# Mutations in a two-helix minibinder against a Bacillota adenylate cyclase

The binder covered a surface of the adenylate cyclase made up of a β-strand, the loop leading into it, part of a neighbouring strand and a nearby helix. Acidic side chains were scattered across this surface, with hydrophobic patches between them. All structures and binding changes described here were computed, and none was measured in the lab.

Target sequence: MSTNLEIEFKNMLDENEYHELLNYFSIHEEQIWTQKNVYFDTLSHDLKRQQAALRVRVKNNTYELTLKTKAEVGLLETNQMITKADYKTFKHDHQLVKGPVYDALVELGIHVDELRVMTDLTTKRAEVPYENGLLVLDKSFYGEVIDFELEYEVKDYHEGLKIFNDLLNKHNIPTRPAENKIKRATAVAKK

Starting binder, 64 residues: MTREQKIARLYRRFQRLYASSMRQLERMLSEGGDATAEDLRLWFEVFRRDVENFFRLFEMLLRQ

Co-folded model of the target and the binder:
Amino acid sequence: MSTNLEIEFKNMLDENEYHELLNYFSIHEEQIWTQKNVYFDTLSHDLKRQQAALRVRVKNNTYELTLKTKAEVGLLETNQMITKADYKTFKHDHQLVKGPVYDALVELGIHVDELRVMTDLTTKRAEVPYENGLLVLDKSFYGEVIDFELEYEVKDYHEGLKIFNDLLNKHNIPTRPAENKIKRATAVAKK
Amino acid sequence: MTREQKIARLYRRFQRLYASSMRQLERMLSEGGDATAEDLRLWFEVFRRDVENFFRLFEMLLRQ
């Protein structure tokens, strides 16, 4: 399954719906992994204003820097593996290691030394291939909030929408629009 | 913008990304053993994903 499928549908779940879907797809605890996402922006939200997002995904011993930027269609991704030392220097000293993400940030006019951690969130994630797409079940923790989300990543918008809605209807899950995780985590961090 | 103009803009952005990614690889290869085999594997993994993302966006523009 290609991670370059940038069409996705999202729906919030309650706790019972989350567990029902885990059971329906026979997802066991060993299929659920934990990852932490740390999101960066300037205090004036320079990335948000350009519909861009910058994060470091922490998964055990790996640190993956990702910049998503608006393209004429979809989002252009720029990915870069960094070391733990690089991450600590970026987080604490505001100095980002050179590389493709650094270069892309400069192209956007971002003052890289002004980037700060805006929020973080921890997610327990399971992924299931489904009908030529990828279903993602997330249990996320940010602040004192725990929430649950179903995502469906696809190549075709109309086919994907039908499949997603059919799945929701099958399980009697009402439509509950989801803001992206960074917006939800940011809202709680502000209190 | 025409479809051709959108593709040209996307291509130029990818050219810069590609150039930056190759410079990173060159630094990893030109030093006295600082880059491990794992470092190179991880570099390749993320570069492949960037290329796949570019191809998908290119394909989407062709379908407009």
């Amino acid at each position: 399954m290609s991670t370059n499928l940038e069409i996705e549908f999202k729906n919030m779940l309650d706790e019972n719906e989350y567990h029902e879907l885990l059971n329906y797809f026979s997802i066991h605890e060993e299929q659920i992994w934990t990852q932490k996402n740390v999101y960066f922006d300037t205090l004036s939200h320079d990335l948000k204003r350009q519909q861009a997002a910058l994060r470091v995904r922490v998964k055990n011993n790996t640190y993956e820097l990702t910049l998503k930027t608006k393209a004429e269609v979809g989002l252009l991704e720029t990915n870069q593996m960094i070391t733990k030392a690089d991450y600590k220097t970026f987080k604490h000293d505001h100095q980002l290691v050179k590389g493709p993400v650094y270069d892309a940030l400069v192209e956007l006019g971002i003052h890289v030394d002004e980037l700060r951690v805006m929020t973080d969130l921890t997610t327990k994630r399971a992924e299931v291939p489904y009908e030529n797409g990828l279903l993602v079940l997330d249990k996320s923790f940010y602040g004192e909030v725990i929430d649950f989300e179903l995502e469906y990543e696809v190549k075709d918008y109309h086919e994907g929408l039908k499949i997603f809605n059919d799945l929701l209807n099958k399980h009697n899950i009402p439509t509950r629009p989801a803001e992206n995780k960074i917006k939800r985590a940011t809202a709680v961090a502000k209190k | 913008m025409t479809r051709e103009q959108k593709i040209a803009r996307l291509y130029r952005r990818f050219q810069r990304l590609y150039a930056s990614s190759m410079r990173q690889l060159e630094r990893m290869l030109s030093e006295g053993g600082d880059a491990t085999a794992e470092d190179l594997r991880l570099w390749f993994e993320v570069f492949r994903r960037d290329v796949e993302n570019f191809f998908r966006l290119f394909e989407m523009l062709l379908r407009q």

The binder's first helix reached from Glu72 in the target's loop to Pro100, Asp103 and Glu107 on the target's helix. Its second helix lay along the target strand from Leu75 to Met81, ending over Val73. Each design was made from the best one so far, called the working design, and compared with it.

## L42H

Binding to the target under L42H was predicted to improve. The binder's Leu42, on the second helix, had packed against the target's Met81, and histidine did the same. The contacts did not explain the gain, though a polar ring may suit a spot near the target's acidic Glu64. His42 was carried forward.

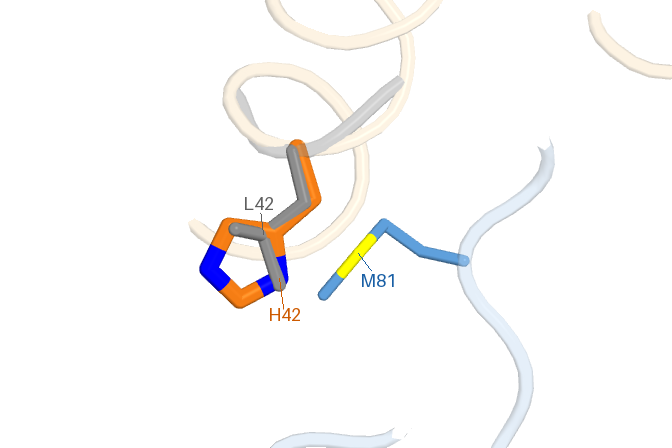
L42H beside the target's Met81, with the old side chain in gray, the new one in orange and target residues in blue. Dashes in these pictures mark polar contacts in a single prediction; only those that persist from model to model count as bonds in the text.

## D50S

With D50S, predicted binding suffered badly, and the binder could no longer be placed reliably. Its Asp50 had rested against the target's Thr78 and Asn79, hydrogen bonding to both the backbone and side chain of Asn79. Serine was probably too short to maintain that pairing, so Asp50 stayed.

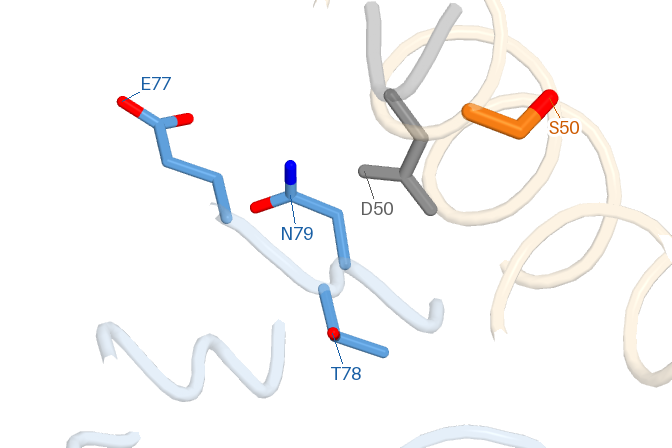
D50S laid onto the earlier design's pose, with the target's Glu77, Thr78 and Asn79.

## R49K and N53Q

Owing to R49K and N53Q together, the modelled complex weakened sharply and had no dependable arrangement. The binder's Arg49 had formed a salt bridge with the target's Glu64, while Asn53 had hydrogen bonded to the target backbone at Leu75 and Glu77. Both mutations preserved the general chemistry but altered its geometry, and either could have been responsible. Neither was kept.

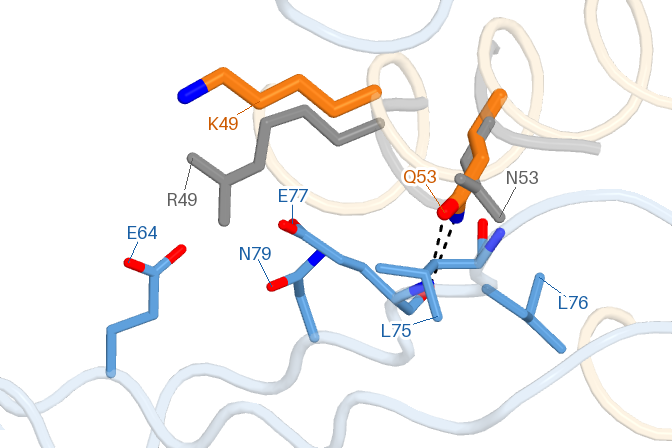
N53Q and R49K with the target's Glu64, Leu75, Leu76, Glu77 and Asn79.

## R49E, L57I and M60I

The variant with R49E, L57I and M60I was predicted to be severely impaired, with its position on the target left uncertain. A glutamate at binder position 49 would be expected to repel the target's Glu64. The β-branched isoleucines may also have fitted poorly where Leu57 had covered the target's Gly74 and Leu76, and Met60 its Val73. All three were dropped.

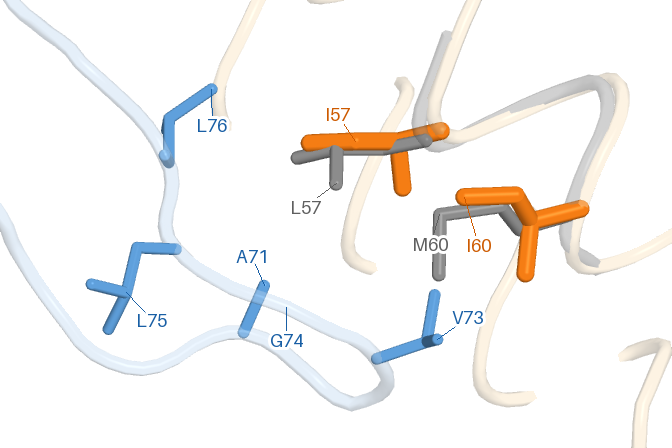
L57I and M60I laid onto the earlier design's pose, with the target's Ala71 and Val73 through Leu76.

## V46I

V46I was predicted to bind more loosely than the working design. The binder's Val46 had packed against the target's Asn79 and Met81, and isoleucine kept both while also reaching Glu64. The extra methyl group may have crowded that charged side chain. Valine was retained.

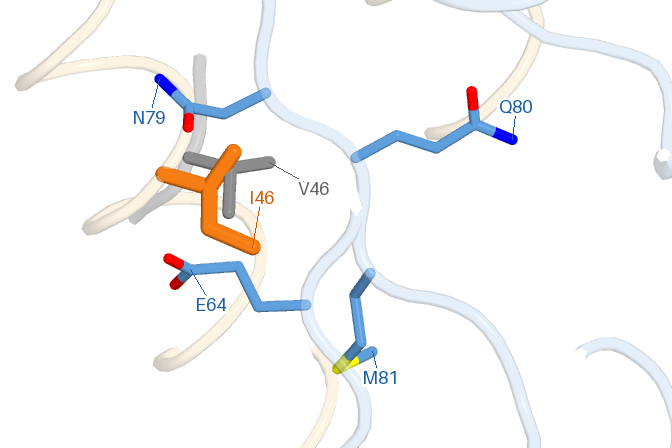
V46I with the target's Glu64, Asn79, Gln80 and Met81.

## Q24L, V46A and N53M

Binding under Q24L, V46A and N53M was predicted to be greatly impaired, and no convincing complex emerged. The binder's Gln24 had only grazed the target's Gln80, Met81 and Pro100. Alanine at 46 offered less packing surface, and methionine at 53 could not replace the amide's hydrogen bonds to the target strand. Those two seemed the likelier causes, and the set was discarded.

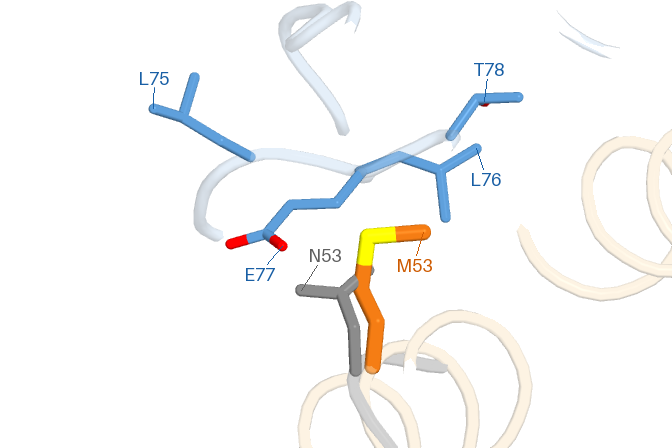
N53M laid onto the earlier design's pose, with the target's Leu75 through Thr78.

## R9L and D50N

With R9L and D50N, predicted binding improved. The binder's Leu9 gave up Arg9's salt bridge to the target's Glu72, but the binder's Arg13 left the target's Thr69, Lys70 and Leu76 to pair with both Glu72 and Glu107. Its Leu17 also came against the target's Pro100.

Asn50 lost the packing on Thr78 but kept both hydrogen bonds to the target's Asn79. A neutral amide plausibly suited this acidic surface better than a carboxylate, although the two mutations were not separated. Both entered the working design.

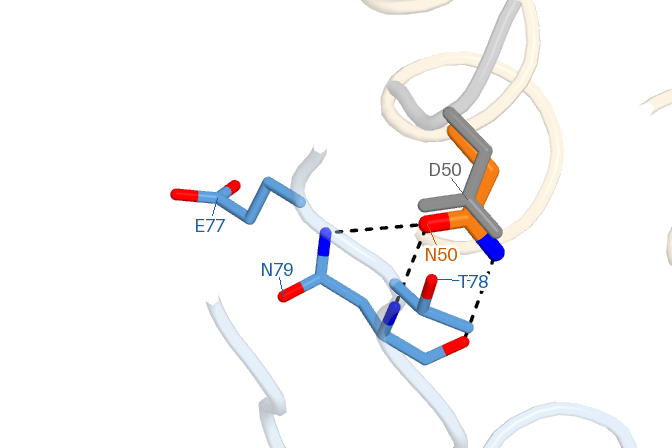
D50N with the target's Glu77, Thr78 and Asn79.

## L17M, S20D and R49K

Owing to L17M, S20D and R49K, the complex was predicted to weaken. The binder's Met17 made only marginal contact with the target's Pro100, where leucine had packed. Asp20 lost serine's hydrogen bonds to the target's Gly99 backbone and Asp103, and put a like charge near the latter. The binder's Arg23 also lost its salt bridge to Asp103, while Lys49 still paired with the target's Glu64. No single cause could be assigned, and the working design stood.

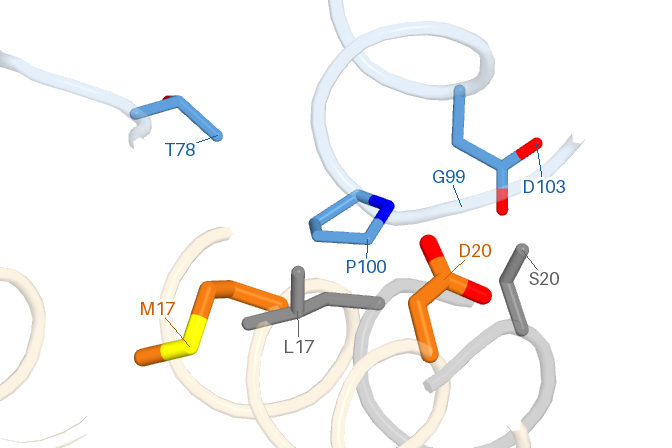
S20D and L17M with the target's Thr78, Gly99, Pro100 and Asp103.

## K6P

The K6P variant was impaired in its predicted binding. Proline still packed against the target's Glu72, as the binder's Lys6 had, but the distant contact between binder Asp39 and target Met81 disappeared. Proline may have distorted the start of the first helix, and it removed a positive charge beside a glutamate. Lys6 stayed.

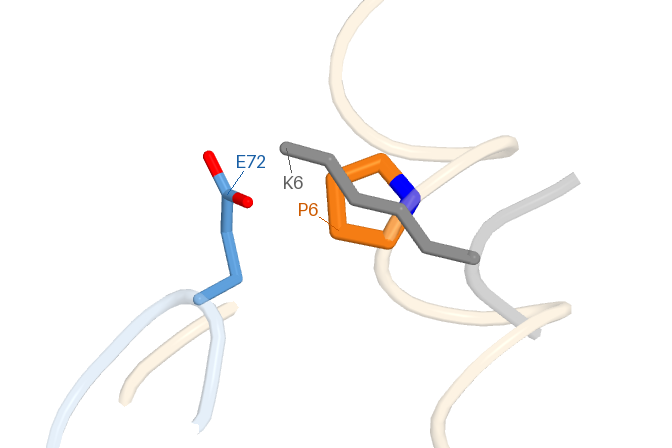
K6P beside the target's Glu72.

## R49K

R49K alone was computed to bind more loosely than the working design. Lysine kept the salt bridge to the target's Glu64 and added packing on Asn79, but the binder's Arg13–Glu107 and Asp39–Met81 contacts with the target were lost. Arginine's broader guanidinium group may have held the helix better, and it was retained. The result suggested that R49K had contributed to the losses in both earlier combinations containing it.

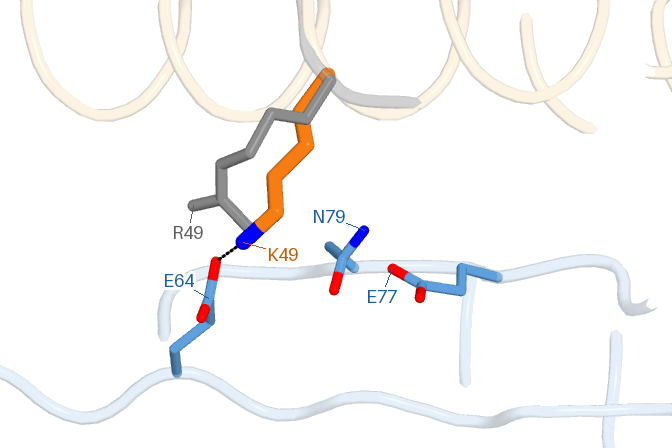
R49K with the target's Glu64, Glu77 and Asn79.

## L57V

Binding under L57V was predicted to be impaired. The binder's Leu57 had spanned the target's Gly74, Leu75 and Leu76, whereas valine reached only Leu76. The binder's Arg13 swung back to the target's Thr69 and Leu76, losing both salt bridges, and Leu17 came off Pro100. Leucine's reach and shape apparently helped seat both helices, so it remained.

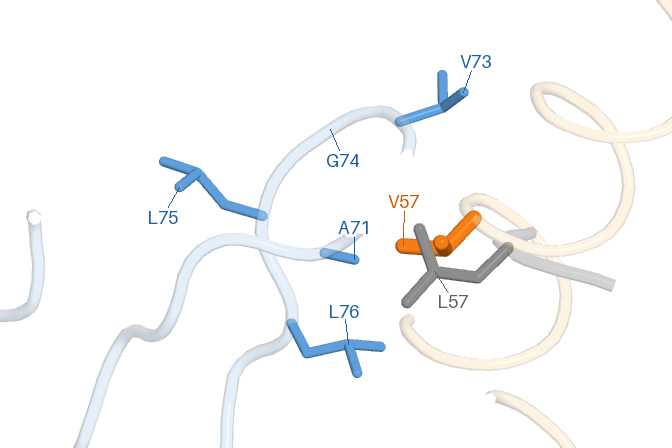
L57V with the target's Ala71 and Val73 through Leu76.

## R16E, R27V and N50D

With R16E, R27V and N50D, predicted binding suffered heavily, and the binder adopted a different pose. Its Glu16 lost arginine's salt bridge to the target's Glu107 and lay near Asp103, while Asp50 left the target's Asn79 and lay near Glu64. Val27 met the target's Thr83, where arginine had only brushed Lys98.

All three mutations made the binder more negative against an acidic surface. Because Asp50 had held the original pose earlier, it was unlikely to explain the shift alone. None was kept.

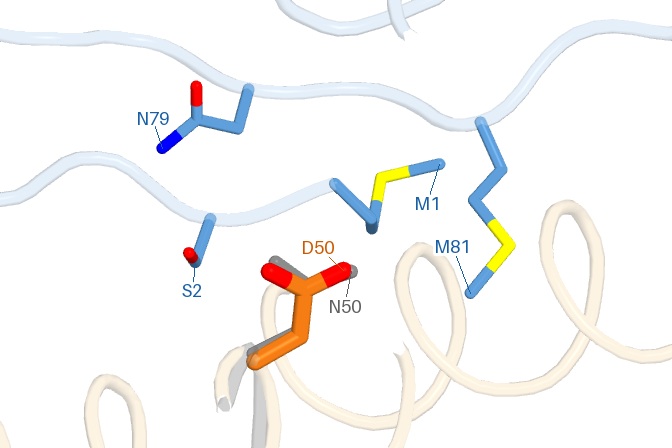
N50D with the old binder laid onto the new pose, showing the target's Met1, Ser2, Asn79 and Met81.

## S20W, N53W and L61I

Owing to S20W, N53W and L61I, the modelled complex weakened greatly. The binder's Trp20 traded serine's hydrogen bonds for packing on the target's Gln80 and Pro100. Trp53 bonded to Glu77 but lost asparagine's hold on the target backbone, while Ile61 still touched the target's Val73. Salt bridges to the target's Glu72 and Asp103 also vanished. The two large rings probably disturbed a close fit, and the design was set aside.

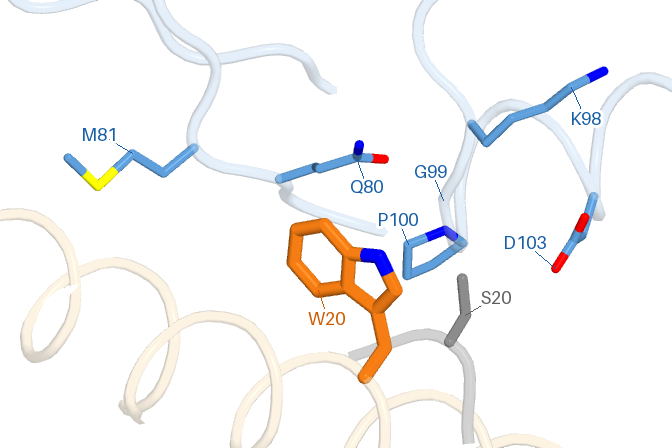
S20W with the target's Gln80, Met81, Lys98, Gly99, Pro100 and Asp103.

## K6Y, R16N and S21L

The variant carrying K6Y, R16N and S21L was strongly impaired in the prediction. The binder's Tyr6 added packing on the target's Ala71, while Leu21 made no lasting contact where serine had grazed Pro100. Asn16 lost the salt bridge to the target's Glu107, although the binder's Arg12 took one up. Binder Arg13 released Glu72, and Ser20 lost its hydrogen bonds. Removing two positive charges may have unsettled the first helix, and the working design was unchanged.

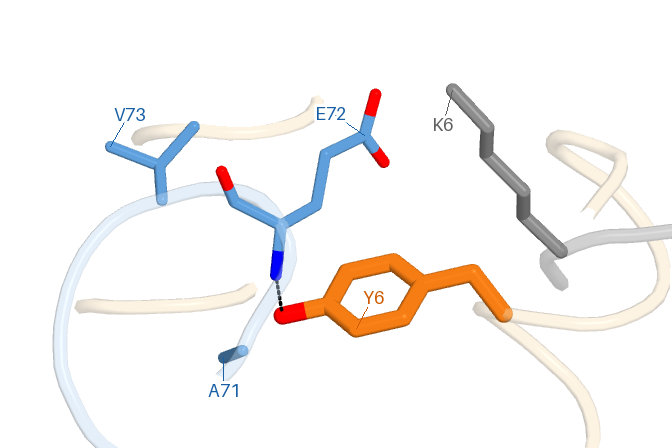
K6Y with the target's Ala71, Glu72 and Val73.

## Q15M and E52R

Q15M with E52R was predicted to bind far more loosely than the working design. Neither binder position touched the target consistently, before or after, so direct contacts did not explain the result. The effect may have been indirect, since the binder's Arg13 lost its salt bridges to the target's Glu72 and Glu107, and Ser20 lost its bond to Gly99. Both mutations were dropped.

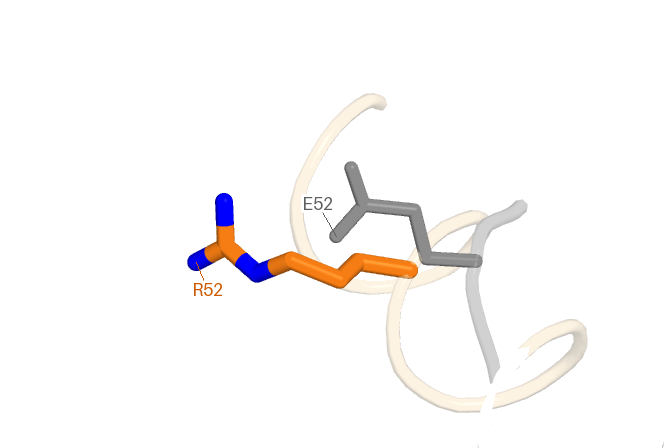
E52R, with no target residue close enough to be drawn.

## S20D, W43F and F54Y

Binding under S20D, W43F and F54Y was predicted to improve. The binder's Phe43 only skimmed the target's Met81, as tryptophan had, and Tyr54 kept phenylalanine's packing on Leu76. Asp20 again lost serine's hydrogen bonds and sat near the target's Asp103, which again lost its salt bridge to binder Arg23.

Binder Arg13 and Leu57 gained packing on the target's Glu107 and Val73, respectively. The aromatic changes may have adjusted how the helices sat, but no mutation could be credited individually. All three were carried forward.

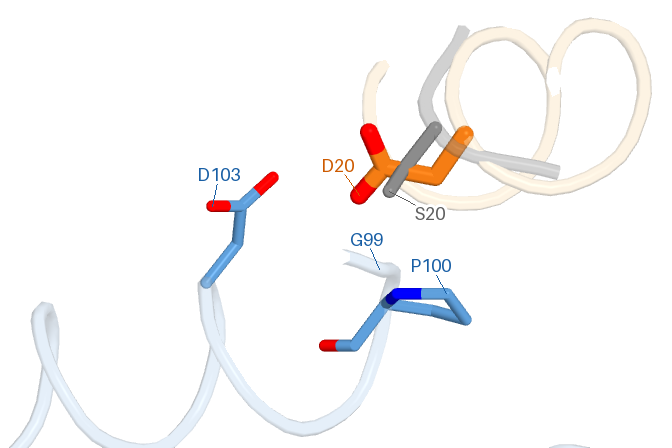
S20D with the target's Gly99, Pro100 and Asp103.

## What the predictions favor on this target

The best design carried R9L, S20D, L42H, W43F, D50N and F54Y. It had a confidently modelled interface and was predicted to bind far better than the starting binder.

Final binder: MTREQKIALLYRRFQRLYADSMRQLERMLSEGGDATAEDLRHFFEVFRRNVENYFRLFEMLLRQ

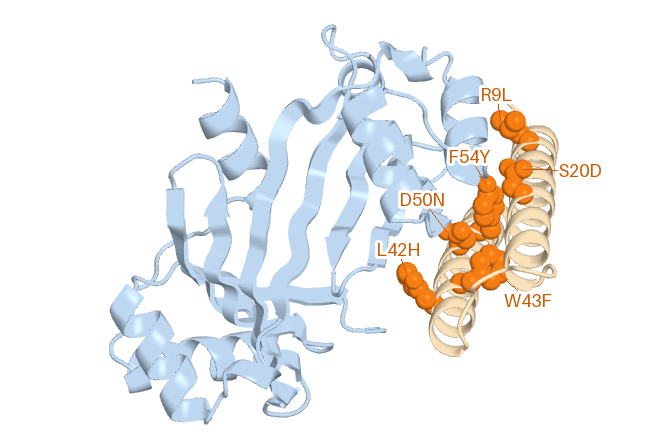
The final complex, with the target in pale blue, the binder in pale orange and side chains that differ from the start as orange spheres.

The predictions favored compact amides along the target strand: binder Asn50 against Asn79, and Asn53 against the backbone of Leu75 and Glu77. Aspartate was tolerated at 50, but serine was not. Every design that replaced Asn53 fared far worse, though always with other mutations present.

The target's glutamates were best met by arginines. In the final model, binder Arg49 paired with Glu64, Arg13 with Glu72, and Arg12, Arg13 and Arg16 with Glu107. Even lysine was a poorer choice at 49.

Packing depended on shape. Binder Leu57 covered the target from Val73 to Leu76, supported by Met60, Leu61 and Tyr54, while Leu17 met Pro100. Valine was preferred to isoleucine at 46, and histidine to leucine at 42, where it finally packed on the target's Thr62 and Met81 and hydrogen bonded to Glu64.

The predictions argued against proline early in the first helix, β-branched residues at 57, bulky replacements at 53 and acidic replacements for the interface arginines. Binder Asp20 showed that a like charge could be tolerated near the target's Asp103, without showing that it helped.